Interviewer: How does a binder cover a patch of leucine, proline and methionine that is ringed by charged residues? That is the problem at this site on a putative Se/S carrier protein-like domain-containing protein from the Cyanobacteriota/Melainabacteria group.

The target sequence is: MGESVLHKDNNTVQMRTILTFPTLHQVLAAEKALRNNEPTKTAARPTPTPPGLGSAICGMSLELLEKENLPKVLECLAKSSLNPAGVHEV

The starting minibinder, 72 residues long, is: SPNLSNLTKQDKKFLRRIVRFIGLRKVLSMSRDELTKRVEEFLDKNGEDFSDEFAETLADFVLEFAKQEAAQ

The two are predicted to dock like this:
Amino acid sequence: MGESVLHKDNNTVQMRTILTFPTLHQVLAAEKALRNNEPTKTAARPTPTPPGLGSAICGMSLELLEKENLPKVLECLAKSSLNPAGVHEV
Amino acid sequence: SPNLSNLTKQDKKFLRRIVRFIGLRKVLSMSRDELTKRVEEFLDKNGEDFSDEFAETLADFVLEFAKQEAAQ
């Protein structure tokens, strides 16, 4: 049966991990910081901010390619004083 | 299409500078690849360190912003 086709398949849940930032320059700086840090250099990509993640945040966000990288991504950004405004799973 | 409803005043000023650098009519008529190259040129002239993927994503925002400006 194609039950997985009709609904999200919980065995292969494809949640997107989105880091939001207040401004476009902060997205640029954050993406640069991750790219220049070897453990995180391929961890994130820029993406349009999904709807409903709040006000006063930039329309561009960073998406983690693998949610398992979140701790080292946050560690890198914290060292650069570029903590995201929010971390969301969508 | 990028969601422009979350853009800050600073982001809009930044996008407007890019549109002015390229020209509104040109932004609306260029291919995505051509627009990305012009966006990269702008970022280079402003001393920014950027990835190709950032420039491509920013170009999508520039195009959508220009469409919005042209419709006003």
């Amino acid at each position: 049966m194609g039950e997985s086709v009709l609904h999200k398949d919980n065995n292969t849940v494809q949640m997107r991990t989105i880091l939001t930032f207040p401004t476009l320059h902060q997205v640029l700086a954050a993406e640069k910081a991750l790219r220049n840090n070897e453990p995180t250099k391929t961890a994130a990509r820029p993406t349009p901010t999904p709807p409903g993640l709040g006000s006063a945040i930039c329309g561009m966000s960073l998406e983690l390619l693998e949610k398992e990288n979140l701790p080292k991504v946050l560690e890198c950004l914290a060292k650069s004083s570029l903590n995201p405004a929010g971390v969301h799973e969508v | 299409s990028p969601n422009l409803s979350n853009l800050t005043k600073q982001d809009k000023k930044f996008l407007r500078r890019i549109v002015r650098f390229i020209g509104l009519r040109k932004v609306l008529s260029m291919s995505r690849d051509e627009l990305t190259k012009r966006v990269e040129e702008f970022l280079d002239k402003n001393g920014e360190d950027f990835s190709d993927e950032f420039a491509e994503t920013l170009a999508d925002f520039v195009l959508e912003f220009a469409k919005q400006e042209a419709a006003q």

Designer: All structures and effects here come from computation, not experiment.

Interviewer: What do the binder mutations F54Y and T57V do to binding?

Designer: They strengthen predicted binding, and this mutant becomes the running best. In the binder's fourth helix, Tyr54 keeps phenylalanine's contacts with target Leu28, Pro46 and Met60, adds Val27, and hydrogen-bonds to the backbone of Leu24. Binder Val57 trades a hydroxyl for a methyl and reaches target Pro48 as well as Pro46 and Met60. Both plausibly suit this greasy patch, so neither gets sole credit.

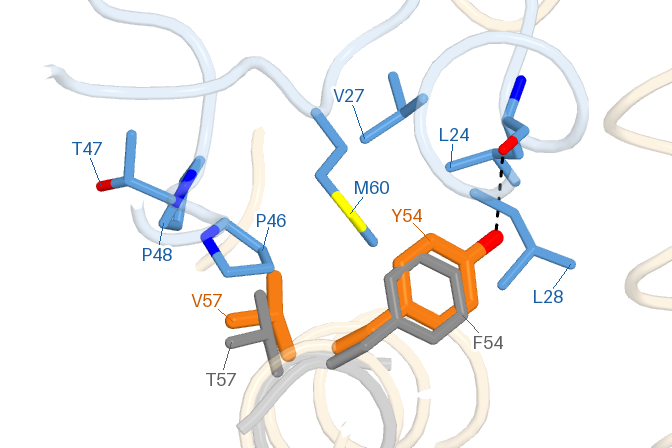
F54Y and T57V, with old side chains gray and new ones orange, beside target residues in blue, including Leu24, Pro48 and Met60. Throughout, dashed lines are the polar contacts of just the one model drawn; only those that persist from model to model count as bonds in the text.

Interviewer: How's binding affected by F50Y with E53S?

Designer: It isn't, really, in the prediction, so neither is kept. Either ring at binder loop position 50 only grazes target Leu28 and Arg35. Serine at 53 still rests on target Pro46 and removes a negative charge near Glu31, without evident gain.

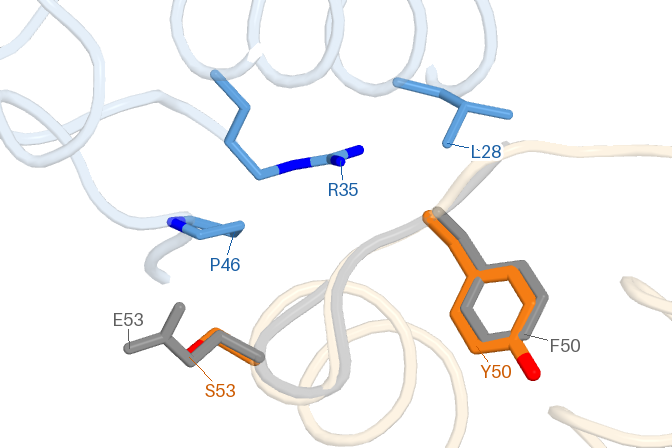
E53S and F50Y near target Leu28, Arg35 and Pro46.

Interviewer: If the running best acquires E53R and F61I, which direction would binding move?

Designer: Upward, the model suggests, and both join the running best. Binder Arg53 hydrogen-bonds to the backbone of target Pro46 and removes the like charge beside Glu31, though it introduces one beside Arg45. Binder Ile61 keeps target Met60 but loses Gly59. The new bond may help, but the mutations' effects cannot be separated.

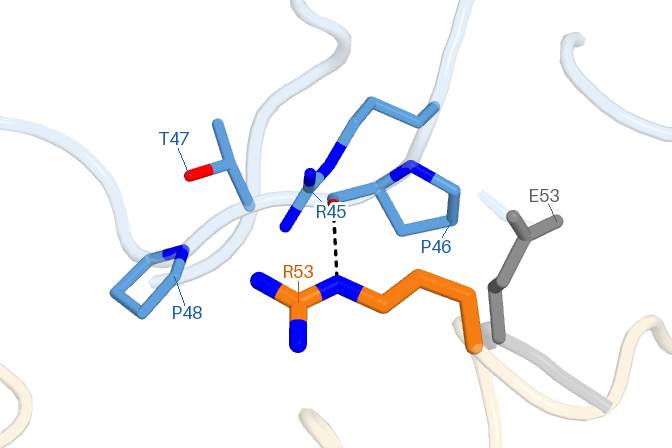
E53R beside target Arg45, Pro46, Thr47 and Pro48.

Interviewer: What do K26A and F50Y do?

Designer: Nothing notable; predicted binding holds steady, and the running best stays. Binder position 26, in the second helix, makes no lasting target contact before or after, and position 50 again just skims the surface.

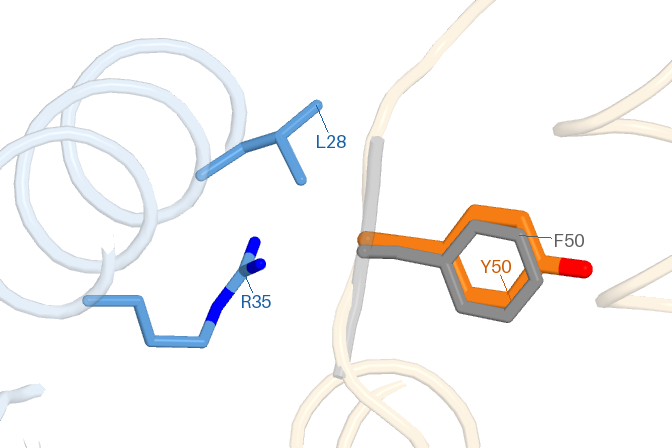
F50Y near target Leu28 and Arg35.

Interviewer: How's binding affected by R53S with V57E?

Designer: Hardly at all, as modelled, so they are set aside. Binder Ser53 gives up the bond to target Pro46, while binder Glu57 lies against the same residues as valine did. Elsewhere, binder Glu48 gains a hydrogen bond to target His25, which might compensate.

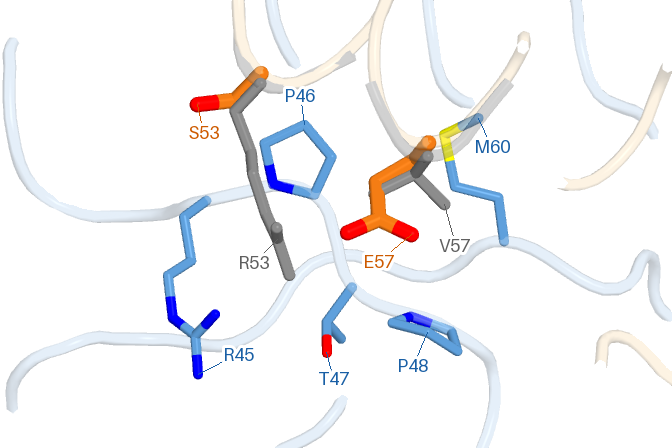
V57E and R53S with target Pro46, Pro48 and Met60.

Interviewer: Suppose the running best acquires D11H and D49E. Where does binding go?

Designer: Sharply downward, by prediction. In the binder's first helix, Asp11 hydrogen-bonds to the backbone of target Leu24; histidine bonds to that of Pro22 instead. The binder's loop residue Asp49 leans on target Lys32 and holds Arg35 through a salt bridge and a backbone hydrogen bond. Glutamate keeps the charge but scarcely touches either, suggesting that side-chain shape matters too.

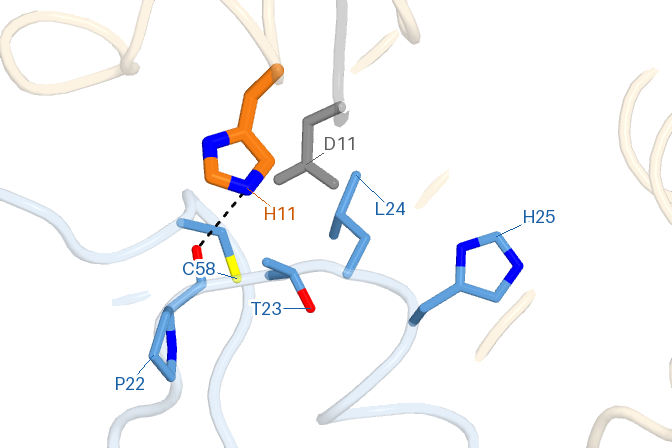
D11H among target Pro22, Thr23, Leu24 and Cys58.

Interviewer: What do E48S and R53A do to binding?

Designer: They weaken predicted binding severely. In the binder's loop, Ser48 loses glutamate's contact with target Leu28, and binder Ala53 cannot bond to target Pro46. The salt bridge from binder Asp49 to target Arg35 also disappears. Since serine at 53 was tolerated, I suspect the disturbed loop, though that effect is not isolated.

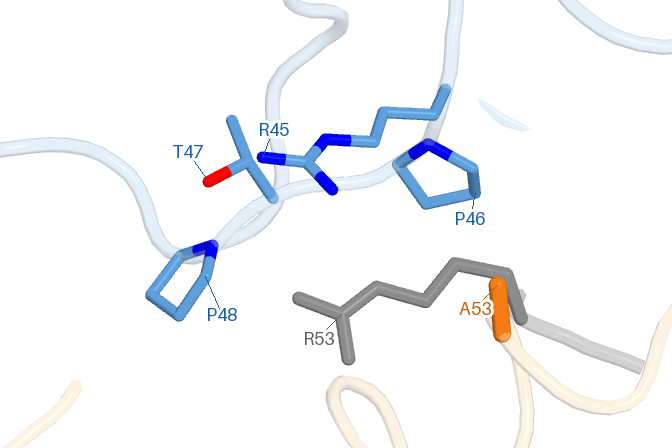
R53A beside target Arg45, Pro46, Thr47 and Pro48.

Interviewer: How's binding affected by T8A with R53V?

Designer: Not noticeably, in the model, so the running best stands. Binder loop position 8 only brushes target Pro22 and Thr23 either way. Binder Val53 rests on target Pro46 without arginine's hydrogen bond, so that bond looks dispensable.

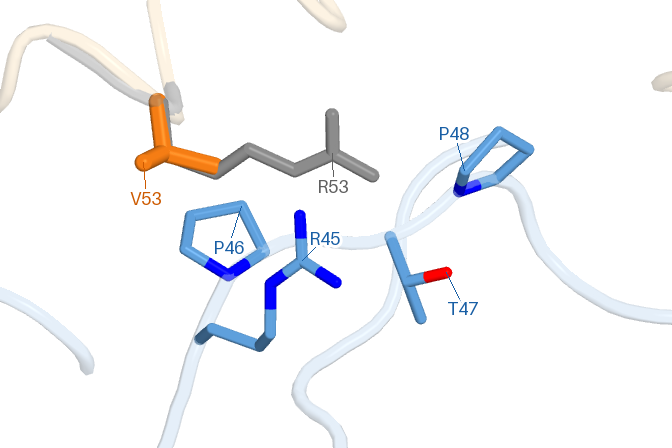
R53V beside target Arg45, Pro46, Thr47 and Pro48.

Interviewer: If the running best takes on N6R and D49L, which way would binding move?

Designer: Far downward, the prediction says. Binder loop position 6 shifts from target Ser55 to Ala56. Leucine at 49 cannot form a salt bridge and only brushes target Arg35, which also loses its packing with binder Ser51. The loosened hold on Arg35 is a likely cause, though the new arginine may contribute.

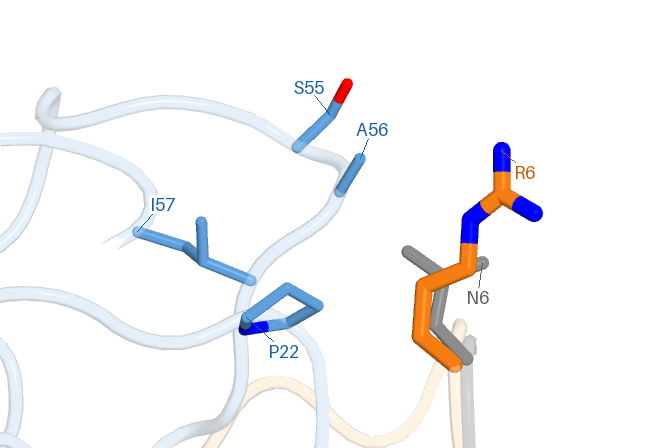
N6R near target Ser55 and Ala56, with the old binder laid onto the new pose.

Interviewer: What do D11L and D49V do?

Designer: They greatly weaken predicted binding. The model cannot place this mutant reliably, so there are no new contacts to interpret. Neither hydrocarbon side chain can reproduce the aspartates' polar bonds to target Leu24 and Arg35, so presumably two anchors go at once.

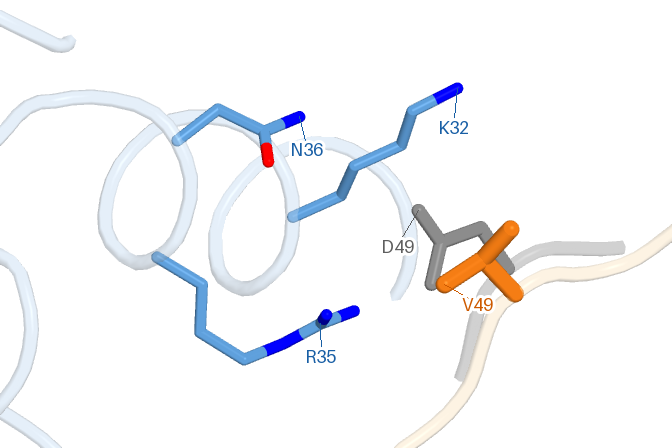
D49V near target Lys32, Arg35 and Asn36, with the mutant laid onto the earlier design's pose.

Interviewer: How's binding affected by S51Y with Y54W?

Designer: Very negatively, as computed. Binder Ser51, in the loop, hydrogen-bonds to target Glu31; tyrosine bonds to Arg35 instead. Binder Trp54 picks up a bond to target Glu31 but loses Val27 and the bond to Leu24's backbone. The bulkier pair may fit poorly, despite making new hydrogen bonds.

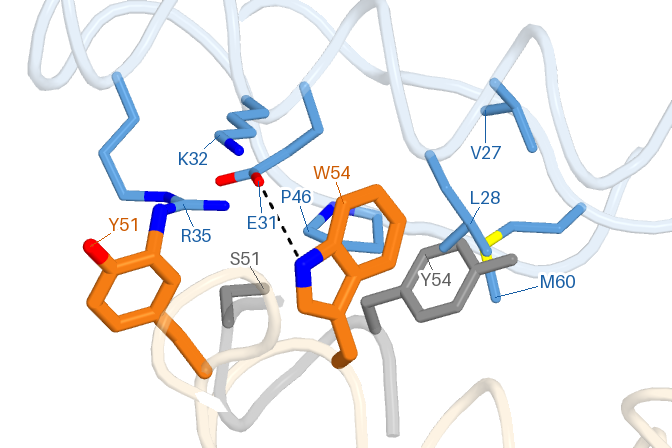
Y54W and S51Y among target Val27, Leu28, Glu31 and Arg35.

Interviewer: Imagine the running best with D49W and Y54I. Which direction would binding go?

Designer: Downward, most likely, by prediction. Binder Trp49 keeps target Lys32 and the backbone hydrogen bond with Arg35, but not the salt bridge. Binder Ile54 still meets target Leu28 and Pro46 and adds Glu31, yet gives up Val27, Met60 and the Leu24 bond. Losses at either position could explain the decline.

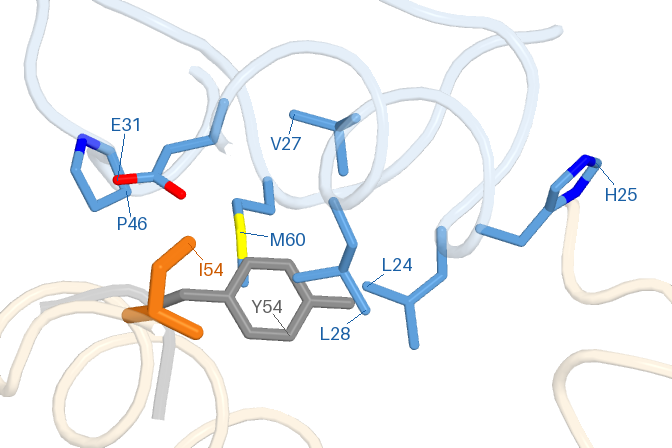
Y54I among target Leu24, Val27, Leu28, Pro46 and Met60.

Interviewer: What do R53D and Y54F do to binding?

Designer: They weaken modelled binding a great deal. Binder Phe54 keeps tyrosine's packing but has no hydroxyl for the backbone of target Leu24. Binder Asp53 loses the bond to target Pro46. Other mutants tolerate that second loss, so the missing hydroxyl or the added negative charge seems the likelier cause.

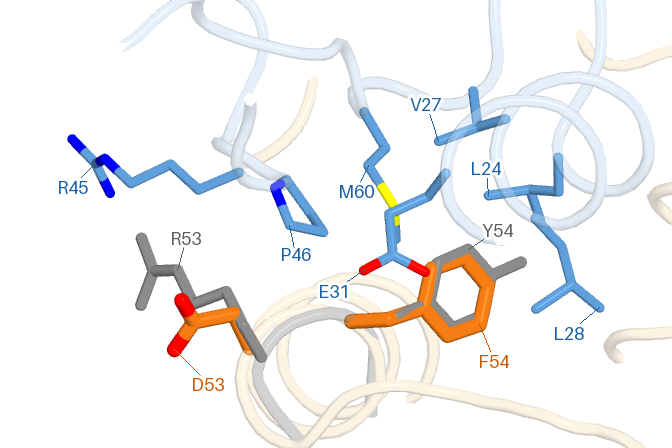
Y54F and R53D with target Leu24, Glu31, Arg45 and Pro46.

Interviewer: How's binding affected by F14W with E48R?

Designer: Negatively, in the prediction. Trp14, in the binder's first helix, covers target Leu24 and His25 as phenylalanine does. Binder Arg48 keeps target Leu28 and adds a hydrogen bond to His25. These contacts do not explain the drop.

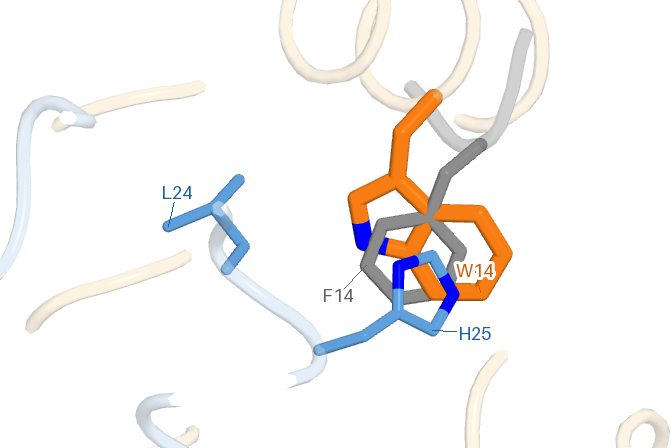
F14W against target Leu24 and His25.

Interviewer: If the running best acquires D11S and F14S, where would binding move?

Designer: Probably nowhere; predicted binding stays flat, and neither is kept. Binder Ser11 loses the bond to target Leu24 and touches Cys58, while binder Ser14 has no lasting contact. However, binder Leu7 now meets target Cys58, and binder Leu58 meets target Leu24. That packing may make up the difference, so Asp11 is not always required.

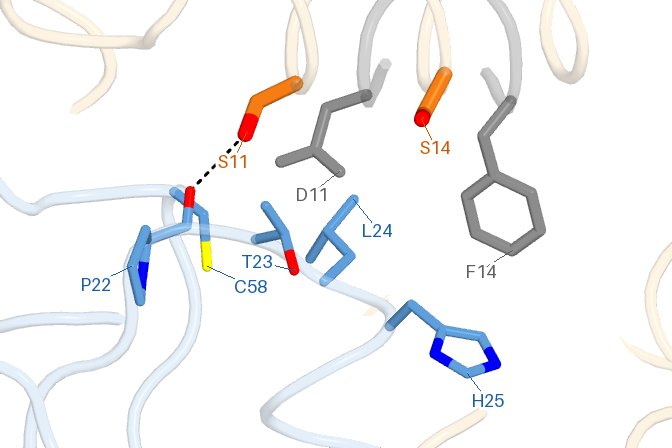
D11S and F14S near target Thr23, Leu24, His25 and Cys58.

Interviewer: What do D11S and L58Y do?

Designer: They weaken predicted binding drastically, leaving no trustworthy bound arrangement. Leu58, in the binder's fourth helix, only grazes target Leu24 and Met60 in the running best. It fills in when Ser11 accompanies Ser14, and perhaps tyrosine is too bulky to do likewise, but no contacts can confirm that.

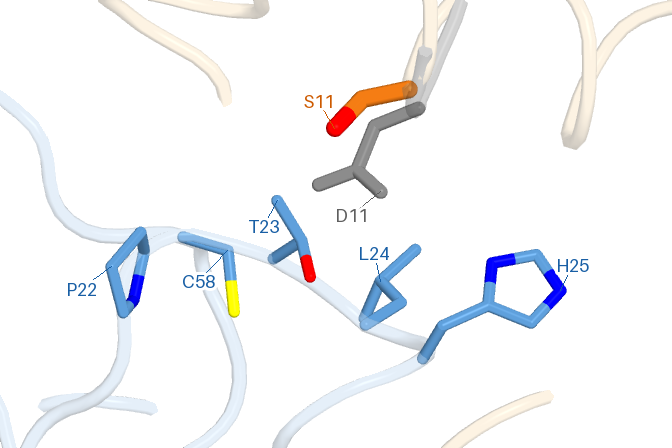
D11S near target Thr23, Leu24 and Cys58, with the mutant laid onto the earlier design's pose.

Interviewer: How's binding affected by F14K with Y54F?

Designer: Negatively, as modelled. Binder Lys14 hardly reaches target Leu24 and leaves His25. Binder Phe54 lies across the greasy patch but again lacks the bond to target Leu24. Every mutant replacing Tyr54 loses that bond and fares worse, which suggests it matters, though each carries another mutation.

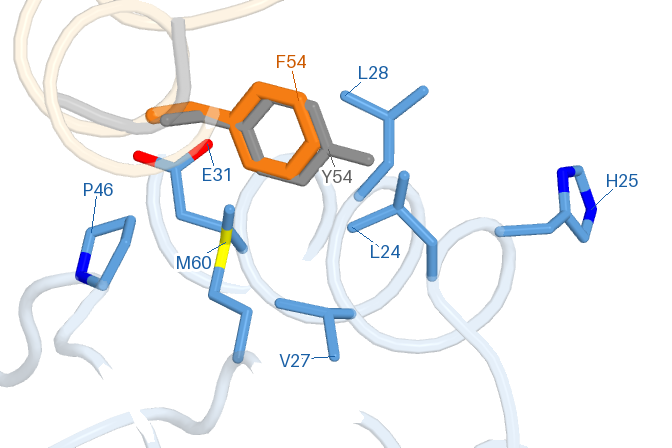
Y54F among target Leu24, Val27, Leu28, Pro46 and Met60.

Interviewer: Which design is best overall?

Designer: The one carrying F54Y, T57V, E53R and F61I. It is predicted to bind far better than the start, with a confidently modelled interface.

Its sequence is: SPNLSNLTKQDKKFLRRIVRFIGLRKVLSMSRDELTKRVEEFLDKNGEDFSDRYAEVLADIVLEFAKQEAAQ

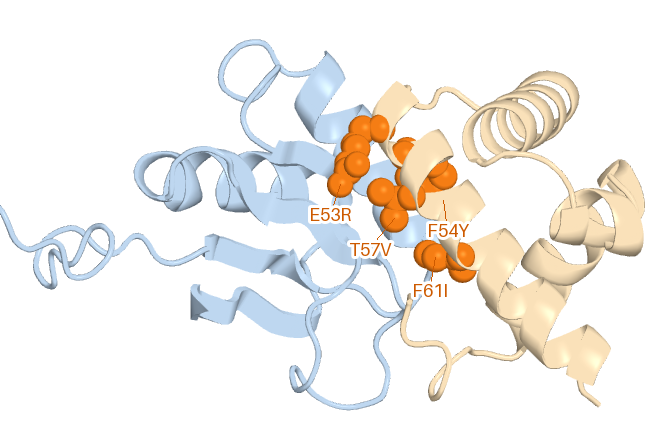
The whole final complex, target pale blue and binder pale orange, with the side chains that differ from the start as orange spheres.

Interviewer: What does this target want from a binder?

Designer: The predictions favor a nonpolar centre with well-placed polar anchors. Tyrosine at binder position 54 covers target Val27, Leu28, Pro46 and Met60 while bonding to Leu24's backbone. Binder Val57 and Ile61 extend the packing over target Met60, though glutamate at 57 is tolerated in one pairing.

At the edge, they favor a short acid at binder position 49 for target Arg35, serine at 51 for target Glu31, and glutamate at 48 against target Leu28. Binder Asp11 and Phe14 hold the target's Leu24 region, although paired serines there break even. Binder position 53 accepts arginine, serine or valine, and positions 8, 26 and 50 seem to matter little.

With the caution that all mutations come in pairs, the predictions argue against replacing Tyr54, Asp49 or Glu48, and against larger side chains at binder positions 11, 51 and 58.